The target is a DUF2591 domain-containing protein from Enterobacteriaceae.

Target sequence: MSKVTMKVAELSGSALDYAVDRAIHGERYSERLSLIRTAGDSFRPSSSWSKCGLLLENYQIFLEPPHDVHRLNYGEDGKPKGCWETFESWHATVSTRVAEKPPVNDVFQSGGPYRGEGENPQQAICRAIASIGGDEIEIPKELLKQGGAS

Starting minibinder sequence: SISEEEYKKGIAEVKKLIETDPKSKKYFGLMSPKDQKKFKRLLDKFNKGVDKLSEKEKDELISLMLSLRFAKKLRKIISPLIDVLLQ

Modelled complex:
Amino acid sequence: MSKVTMKVAELSGSALDYAVDRAIHGERYSERLSLIRTAGDSFRPSSSWSKCGLLLENYQIFLEPPHDVHRLNYGEDGKPKGCWETFESWHATVSTRVAEKPPVNDVFQSGGPYRGEGENPQQAICRAIASIGGDEIEIPKELLKQGGAS
Amino acid sequence: SISEEEYKKGIAEVKKLIETDPKSKKYFGLMSPKDQKKFKRLLDKFNKGVDKLSEKEKDELISLMLSLRFAKKLRKIISPLIDVLLQ
Repeated sequence: MSKVTMKVAELSGSALDYAVDRAIHGERYSERLSLIRTAGDSFRPSSSWSKCGLLLENYQIFLEPPHDVHRLNYGEDGKPKGCWETFESWHATVSTRVAEKPPVNDVFQSGGPYRGEGENPQQAICRAIASIGGDEIEIPKELLKQGGAS
Repeated sequence: SISEEEYKKGIAEVKKLIETDPKSKKYFGLMSPKDQKKFKRLLDKFNKGVDKLSEKEKDELISLMLSLRFAKKLRKIISPLIDVLLQ
């Protein structure tokens, strides 16, 4: 199986779905099973609200929408000047508190917080959960070709 | 590893829970109609004997079972069944 090392924060589509599946089910189950699930249509949380909803129900997630911030800056005359800044991204944070029992996986991950940033809530949530498995992941090349067809 | 009698009991309990337990029903219902049909078909083959499943069919059944592990009551039943399928 030919693979590429990629940053979790940059993943999208099937590659991101794969990283989520590996983070959830990891060492207990083979990479082949995660490839089957995410190359097919069985587990696509990054593009399916119902599958992403499984993650929301089973992880402690903070989700922050894009928002505007009013900032005061000082000009050359020393007077405050207000301006609006827009933060365009969704942000998701998975709680770092150790649960008595993880919702799905059998292994606790310590550390964090686990964060993801994305253009939509599903991408942010999926990147946050996938980062539980680390900042980088080996992605089967088959999953990268699917993202280029549209 | 669990005996044939034990995994058949587990299969029967999975079938019961996807009809009667609210979370198990919900998560089974999130499968596409195609995947729901495939799951029931492969579960029936598994019930006749694990040797009745091809390696591809075992992979497909495990793939569908992993999504059901989100349901608390199913998780403890599913894990030993997956172990049988992986042998």

All structures and binding changes here come from a model's predictions for each variant, not from measurement.

## Variant 1: D35->H

For binding to the target, D35->H is predicted to be very harmful. In the starting design, our current lead, D35 on helix 3 hydrogen-bonds to target S42 and sits near the like charge of target D41. Histidine should ease that repulsion, yet the model no longer places the binder reliably, perhaps because the ring fits poorly or the negative charge is useful.

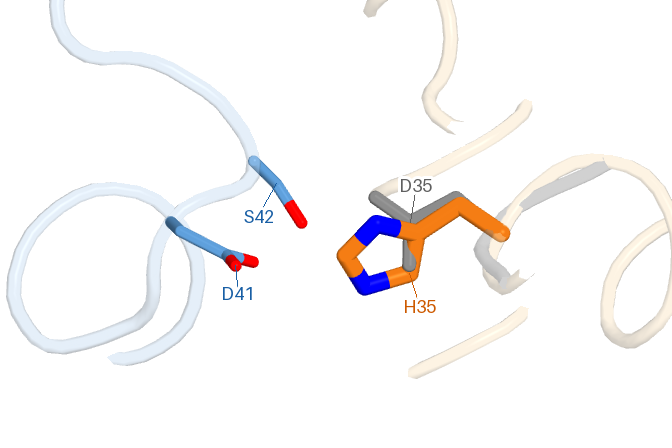
D35->H overlaid on the earlier pose near target D41 and S42, with the old side chain gray, the new one orange and target residues blue. Dashes in these pictures mark polar contacts in a single prediction; a bond that most other predictions lack is treated as absent in the text.

## Variant 2: F70->Y

Predicted binding after F70->Y is sharply reduced. F70, on helix 4, rests against target I24, L54, N58 and V104. Tyrosine gives no dependable docking, and I suspect its hydroxyl is hard to accommodate in this largely nonpolar patch.

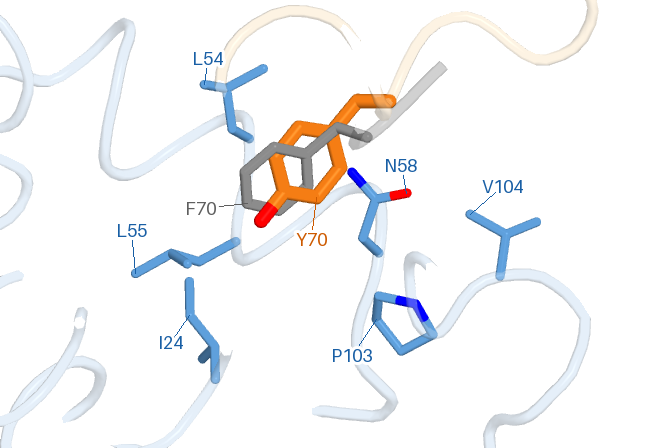
F70->Y among target I24, L54, L55, N58, P103 and V104.

## Variant 3: S79->N

When S79->N is introduced, the modelled complex is weaker. S79, on helix 5, only grazes target R28 and Y29. Asparagine does the same and also brushes target D106, so the contacts offer little explanation for the loss.

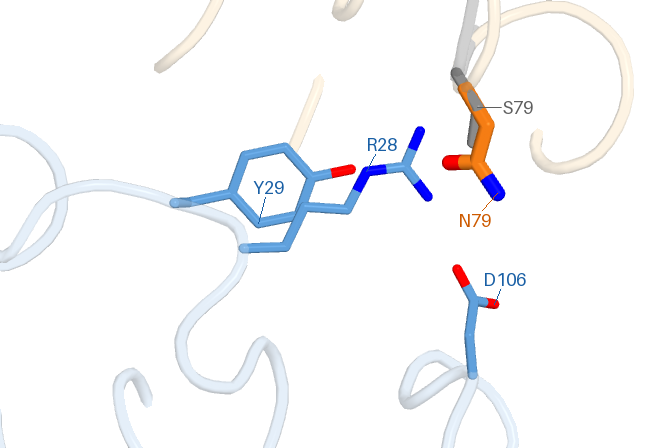
S79->N beside target R28, Y29 and D106.

## Variant 4: D59->W

The model predicts severely impaired binding for D59->W. On helix 4, D59 forms a salt bridge with target R32 and leans on target L33 and I36. With tryptophan the binding mode becomes uncertain, plausibly because a bulky, neutral ring replaces the arginine's charge partner.

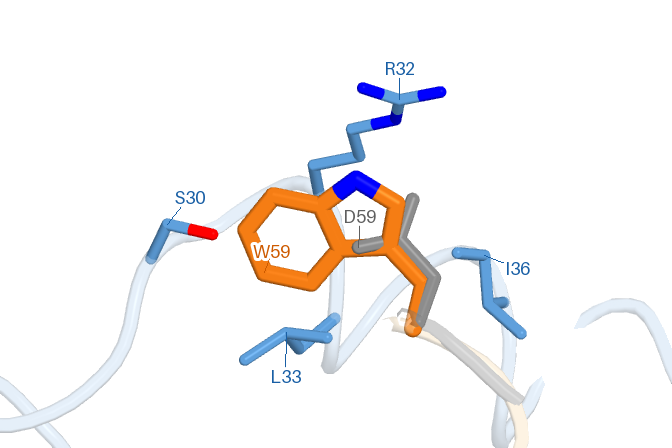
D59->W overlaid on the earlier pose, with target S30, R32, L33 and I36.

## Variant 5: L30->R

The mutation L30->R is computed to be very damaging to binding. L30, on helix 2, lies against target L54 and makes a backbone hydrogen bond to target K51. No convincing complex emerges with arginine, which may both spoil the hydrophobic contact and repel the lysine.

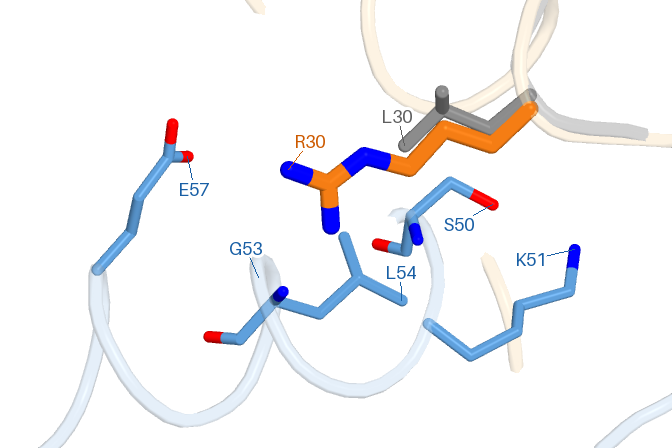
L30->R superposed on the earlier pose, with target S50, K51, G53, L54 and E57.

## Variant 6: L30->F

After L30->F, expected binding is reduced. Phenylalanine keeps the hydrophobic character that suits target L54, but the binder's placement is again doubtful. The loss is milder than with arginine, suggesting that both greasiness and shape matter here.

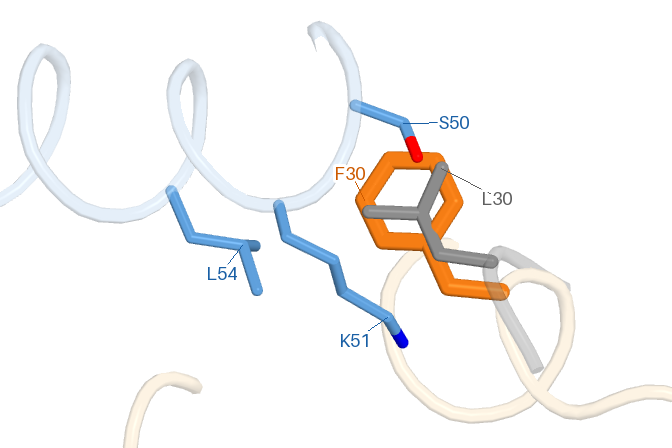
L30->F near target S50, K51 and L54.

## Variant 7: S63->W

With S63->W, the predicted complex is far weaker. S63, on helix 4, nestles against target R37 and makes a backbone hydrogen bond to it. Such a close approach probably leaves no room for an indole, and the model cannot settle on an arrangement.

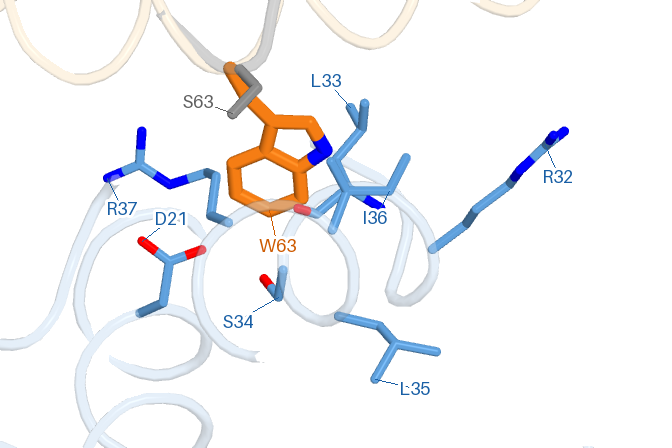
S63->W overlaid on the earlier pose, with target D21, R32, L33, S34, L35, I36 and R37.

## Variant 8: L66->I

For L66->I, the model reports greatly impaired binding. L66, on helix 4, fits against target H25, Y29 and R37. Isoleucine merely moves the branch closer to the backbone, yet reliable docking is lost. I read this as a site sensitive to shape, though beta branching is also less comfortable in a helix.

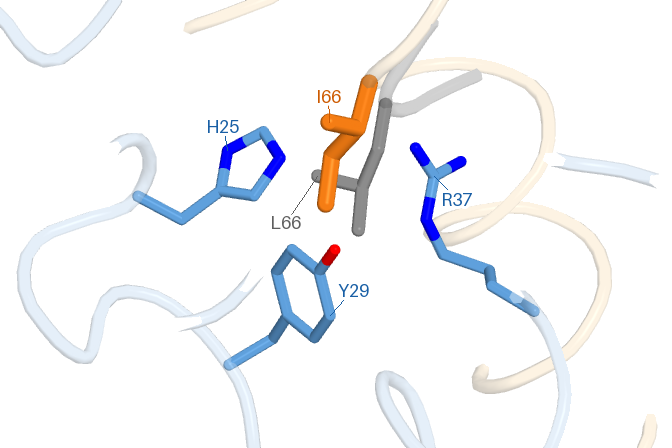
L66->I with target H25, Y29 and R37.

## Variant 9: L30->Y, D35->N, R69->V

Together, L30->Y, D35->N and R69->V are predicted to be very harmful. In the current lead, L30 touches target L54, D35 hydrogen-bonds to target S42, and R69 on helix 4 hydrogen-bonds to target H25 and the backbone of target V104. The variant has no trustworthy pose, and the blame cannot be assigned to any one mutation. The starting design remains the current lead.

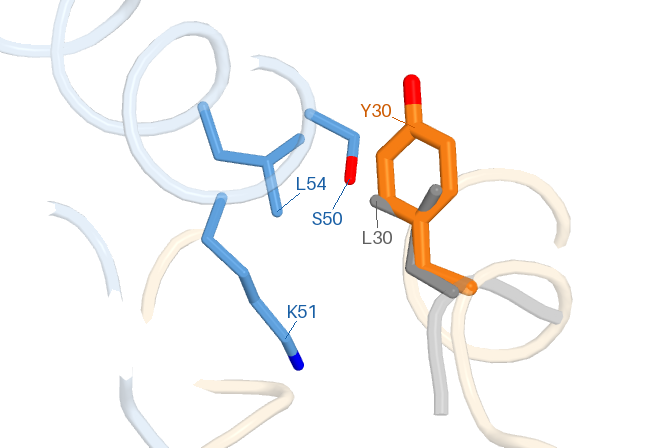
L30->Y beside target S50, K51 and L54.

## Variant 10: S79->D

Predicted binding after S79->D is improved. Where serine hardly reached the target, aspartate lies against target R28 and hydrogen-bonds to target Y29. Elsewhere, binder D35 loses its bond to target S42, and binder D59 its contact with target L33. Since the similarly sized asparagine did harm, negative charge beside the arginine is the likely benefit. This variant becomes the current lead.

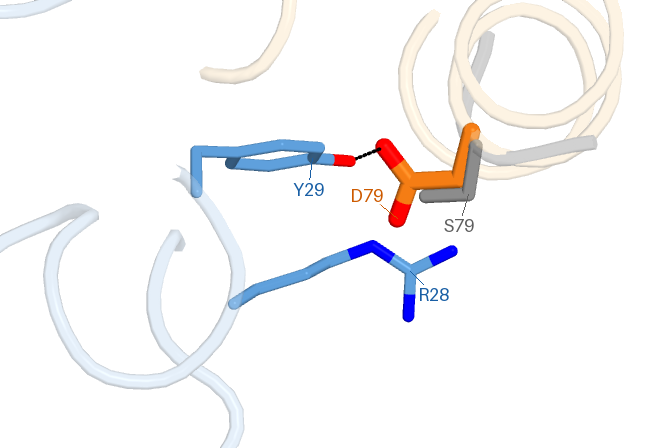
S79->D with target R28 and Y29.

## Variant 11: R69->Y

When R69->Y is introduced, the modelled complex is about as tight as before. Arginine's hydrogen bonds to target H25 and the target V104 backbone give way to ring packing against target I24 and H25. Binder F70 trades target L55 and V104 for target Y59, and binder R75 loses its bond to the backbone of target P103. Relief of the repulsion between binder R69 and target R28 may offset the losses. The mutation is not kept.

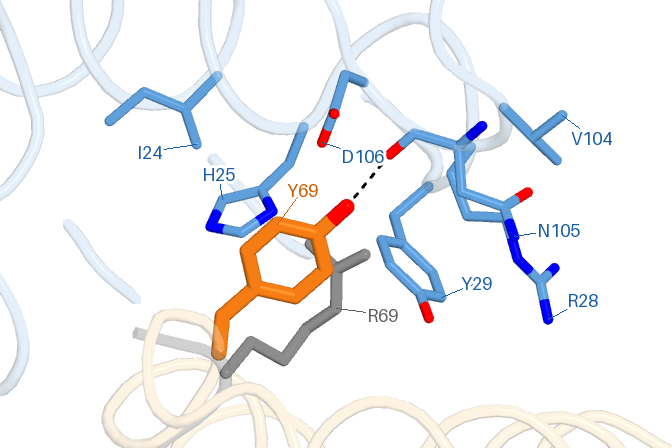
R69->Y among target I24, H25, R28, Y29, V104, N105 and D106.

## Variant 12: Y27->D, F70->L, K72->P

The model predicts improved binding for Y27->D, F70->L and K72->P together. On helix 2, D27 keeps tyrosine's contact with target L54 and hydrogen bond to target N58, but drops the bond to target E57. L70 retains target N58 while giving up target L54, L55 and V104. Position 72, on helix 5, has no persistent target contact before or after.

Around them, binder K23 gains a hydrogen bond to the backbone of target E57, binder D35 pairs with target K51 and escapes target D41, and binder S63 adds a hydrogen bond to target R37. Binder D59 lets go of target I36, and binder S67 of target R37. The gain may come from this resettling, but no single mutation can be credited. All three pass into the current lead.

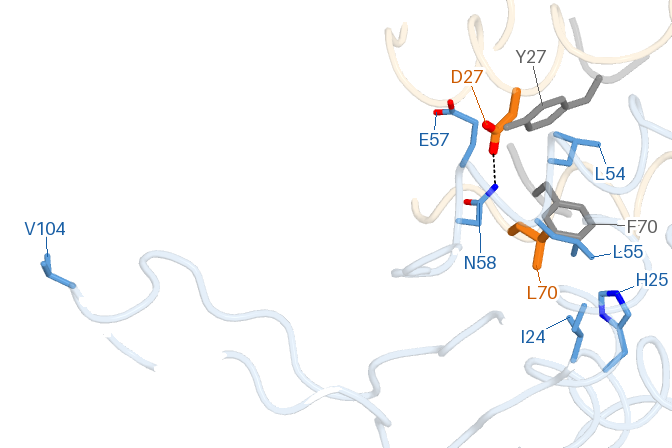
F70->L and Y27->D with target I24, H25, L54, L55, E57, N58 and V104.

## Variant 13: L70->M

For predicted binding, L70->M is essentially inconsequential. Methionine keeps leucine's contact with target N58 and also reaches target I24, L54 and L55. The extra packing brings no clear return, possibly because ordering a flexible side chain has a cost. Leucine stays.

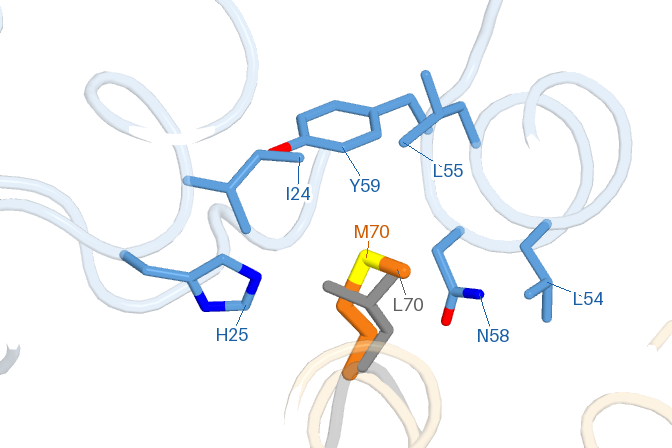
L70->M among target I24, H25, L54, L55, N58 and Y59.

## Variant 14: L70->V

After L70->V, computed binding falls steeply. Leucine rests on target N58, whereas valine leaves the docking unresolved. With phenylalanine, leucine and methionine all workable, valine may be too short, or its beta branch may sit badly in helix 4.

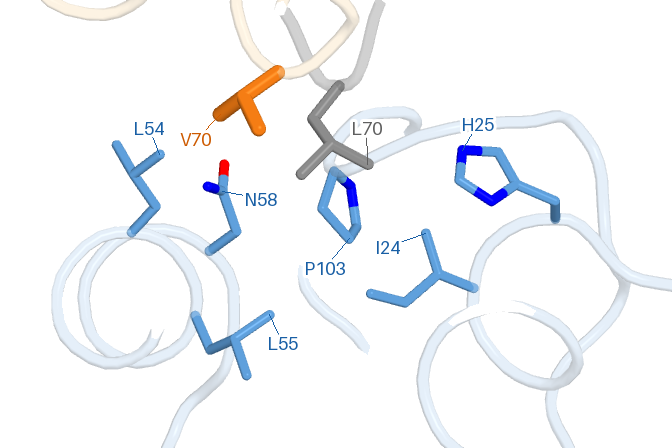
L70->V near target I24, H25, L54, L55, N58 and P103.

## Variant 15: R69->Y

When R69->Y is introduced into the current lead, now carrying D27, L70 and P72, the predicted complex is far weaker. Tyrosine still touches target H25 and Y29 but loses arginine's hydrogen bond to that histidine. Binder L86 shifts from target Y29 to L33, binder L66 loses target L33, and binder D59 regains target I36.

The same mutation was neutral in variant 11. Perhaps the resettled interface depends more on the arginine, though the contacts do not fully explain the difference. R69 stays.

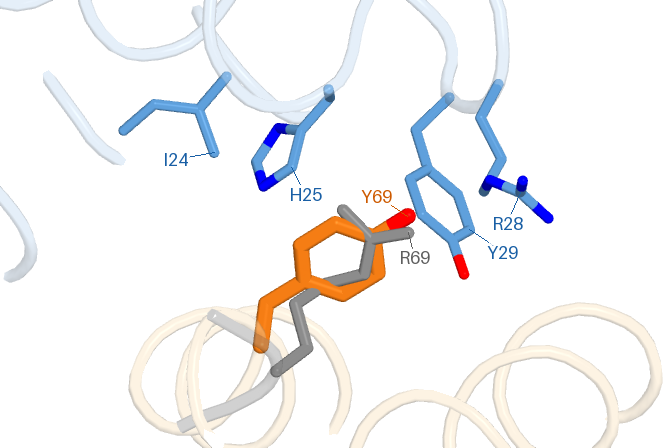
R69->Y with target I24, H25, R28 and Y29.

## Variant 16: S63->H

For S63->H, the model gives severely impaired binding. Serine now holds target R37 through both backbone and side-chain hydrogen bonds, and histidine yields no credible placement. As with tryptophan, a ring seems too large for this spot.

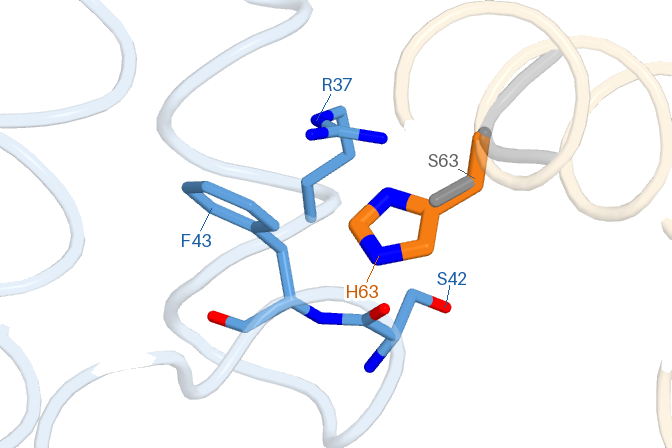
S63->H overlaid on the earlier pose, with target R37, S42 and F43.

## Variant 17: S67->D

The mutation S67->D is predicted to benefit binding. S67, on helix 4, only skims target K51 and L54. Aspartate forms salt bridges with target R37 and K51 and sits against target L54, so it probably helps by matching the local positive charge.

Binder L30 and L66 also gain backbone hydrogen bonds to target S50 and H25, respectively, and binder L86 takes over from L66 against target L33. This variant becomes the current lead.

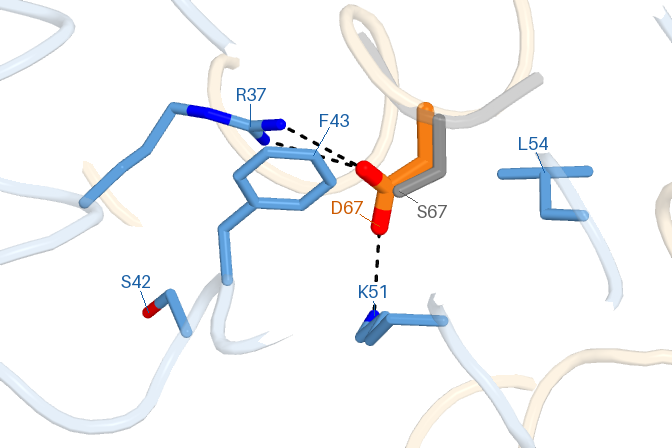
S67->D among target R37, S42, F43, K51 and L54.

## Variant 18: L66->Y, A71->N, D79->E

Expected binding after L66->Y, A71->N and D79->E is greatly reduced. Y66 keeps leucine's packing partners and adds target L33, but exchanges the backbone hydrogen bond to target H25 for a bond to the backbone of target S30. Loop position 71 hardly meets target N58 in either form. E79 keeps the salt bridge to target R28, but loses the packing against it and the hydrogen bond to target Y29.

Among other shifts, binder K23 pairs with target E57, binder D27 comes near that same acid, and binder D67 leaves target L54. The larger side chains may disturb the fit, but their effects cannot be separated. None is kept.

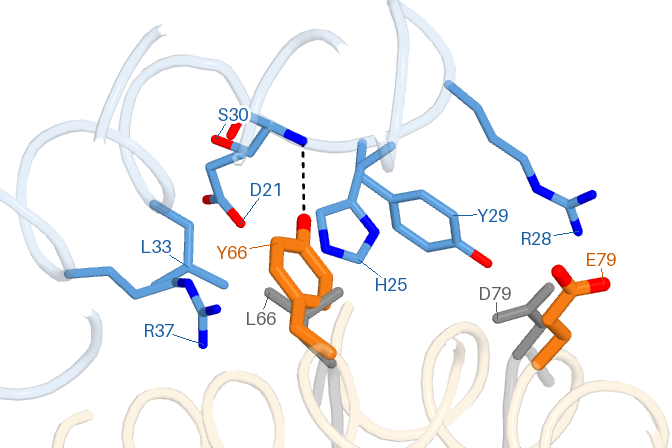
L66->Y and D79->E with target D21, H25, R28, Y29, S30, L33 and R37.

## The resulting design

The best design is variant 17, which carries Y27->D, S67->D, F70->L, K72->P and S79->D. It is predicted to bind far better than the starting design, and its interface is modelled with confidence.

Final sequence: SISEEEYKKGIAEVKKLIETDPKSKKDFGLMSPKDQKKFKRLLDKFNKGVDKLSEKEKDELISLMLDLRLAPKLRKIIDPLIDVLLQ

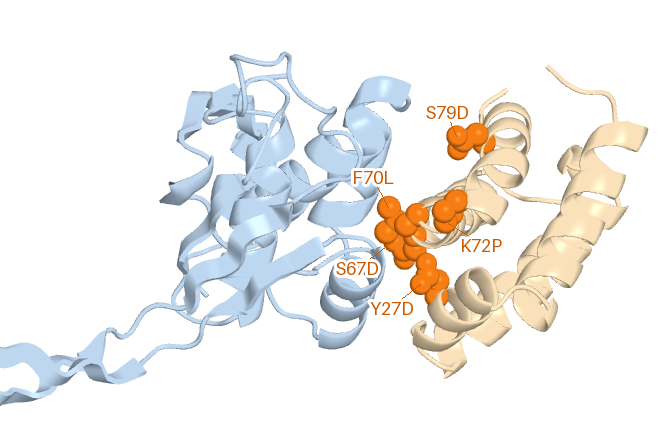
The whole final complex, with the target pale blue, the binder pale orange and side chains that differ from the start as orange spheres.

## What this target wants

The predictions favor acidic side chains facing the target's basic residues. The clearest cases are binder D67, against target R37 and K51, and binder D79, against target R28 and Y29, since each helps as a single mutation. Binder D35, D59 and D83 extend the pattern, pairing with target K51, R32 and R28, respectively. On helix 2, binder K23, K26 and D27 supply polar contacts around target E57 and N58.

Helix 4 carries the center of the interface, where fit appears to matter most. The model prefers a small serine at 63, leucine at 66 and, in the final setting, arginine at 69. Position 70 accepts leucine or methionine about equally. On the flanks, binder L30 covers target L54, while binder I62, I82 and L86 provide hydrophobic contact around target Y29 and L33.

The predictions argue against rings at binder positions 35, 59 and 63, arginine or phenylalanine at 30, beta branching at 66 or 70, tyrosine at 70 and asparagine at 79. Tyrosine at 69 is also best avoided, since the model tolerates it in one background and penalizes it heavily in another.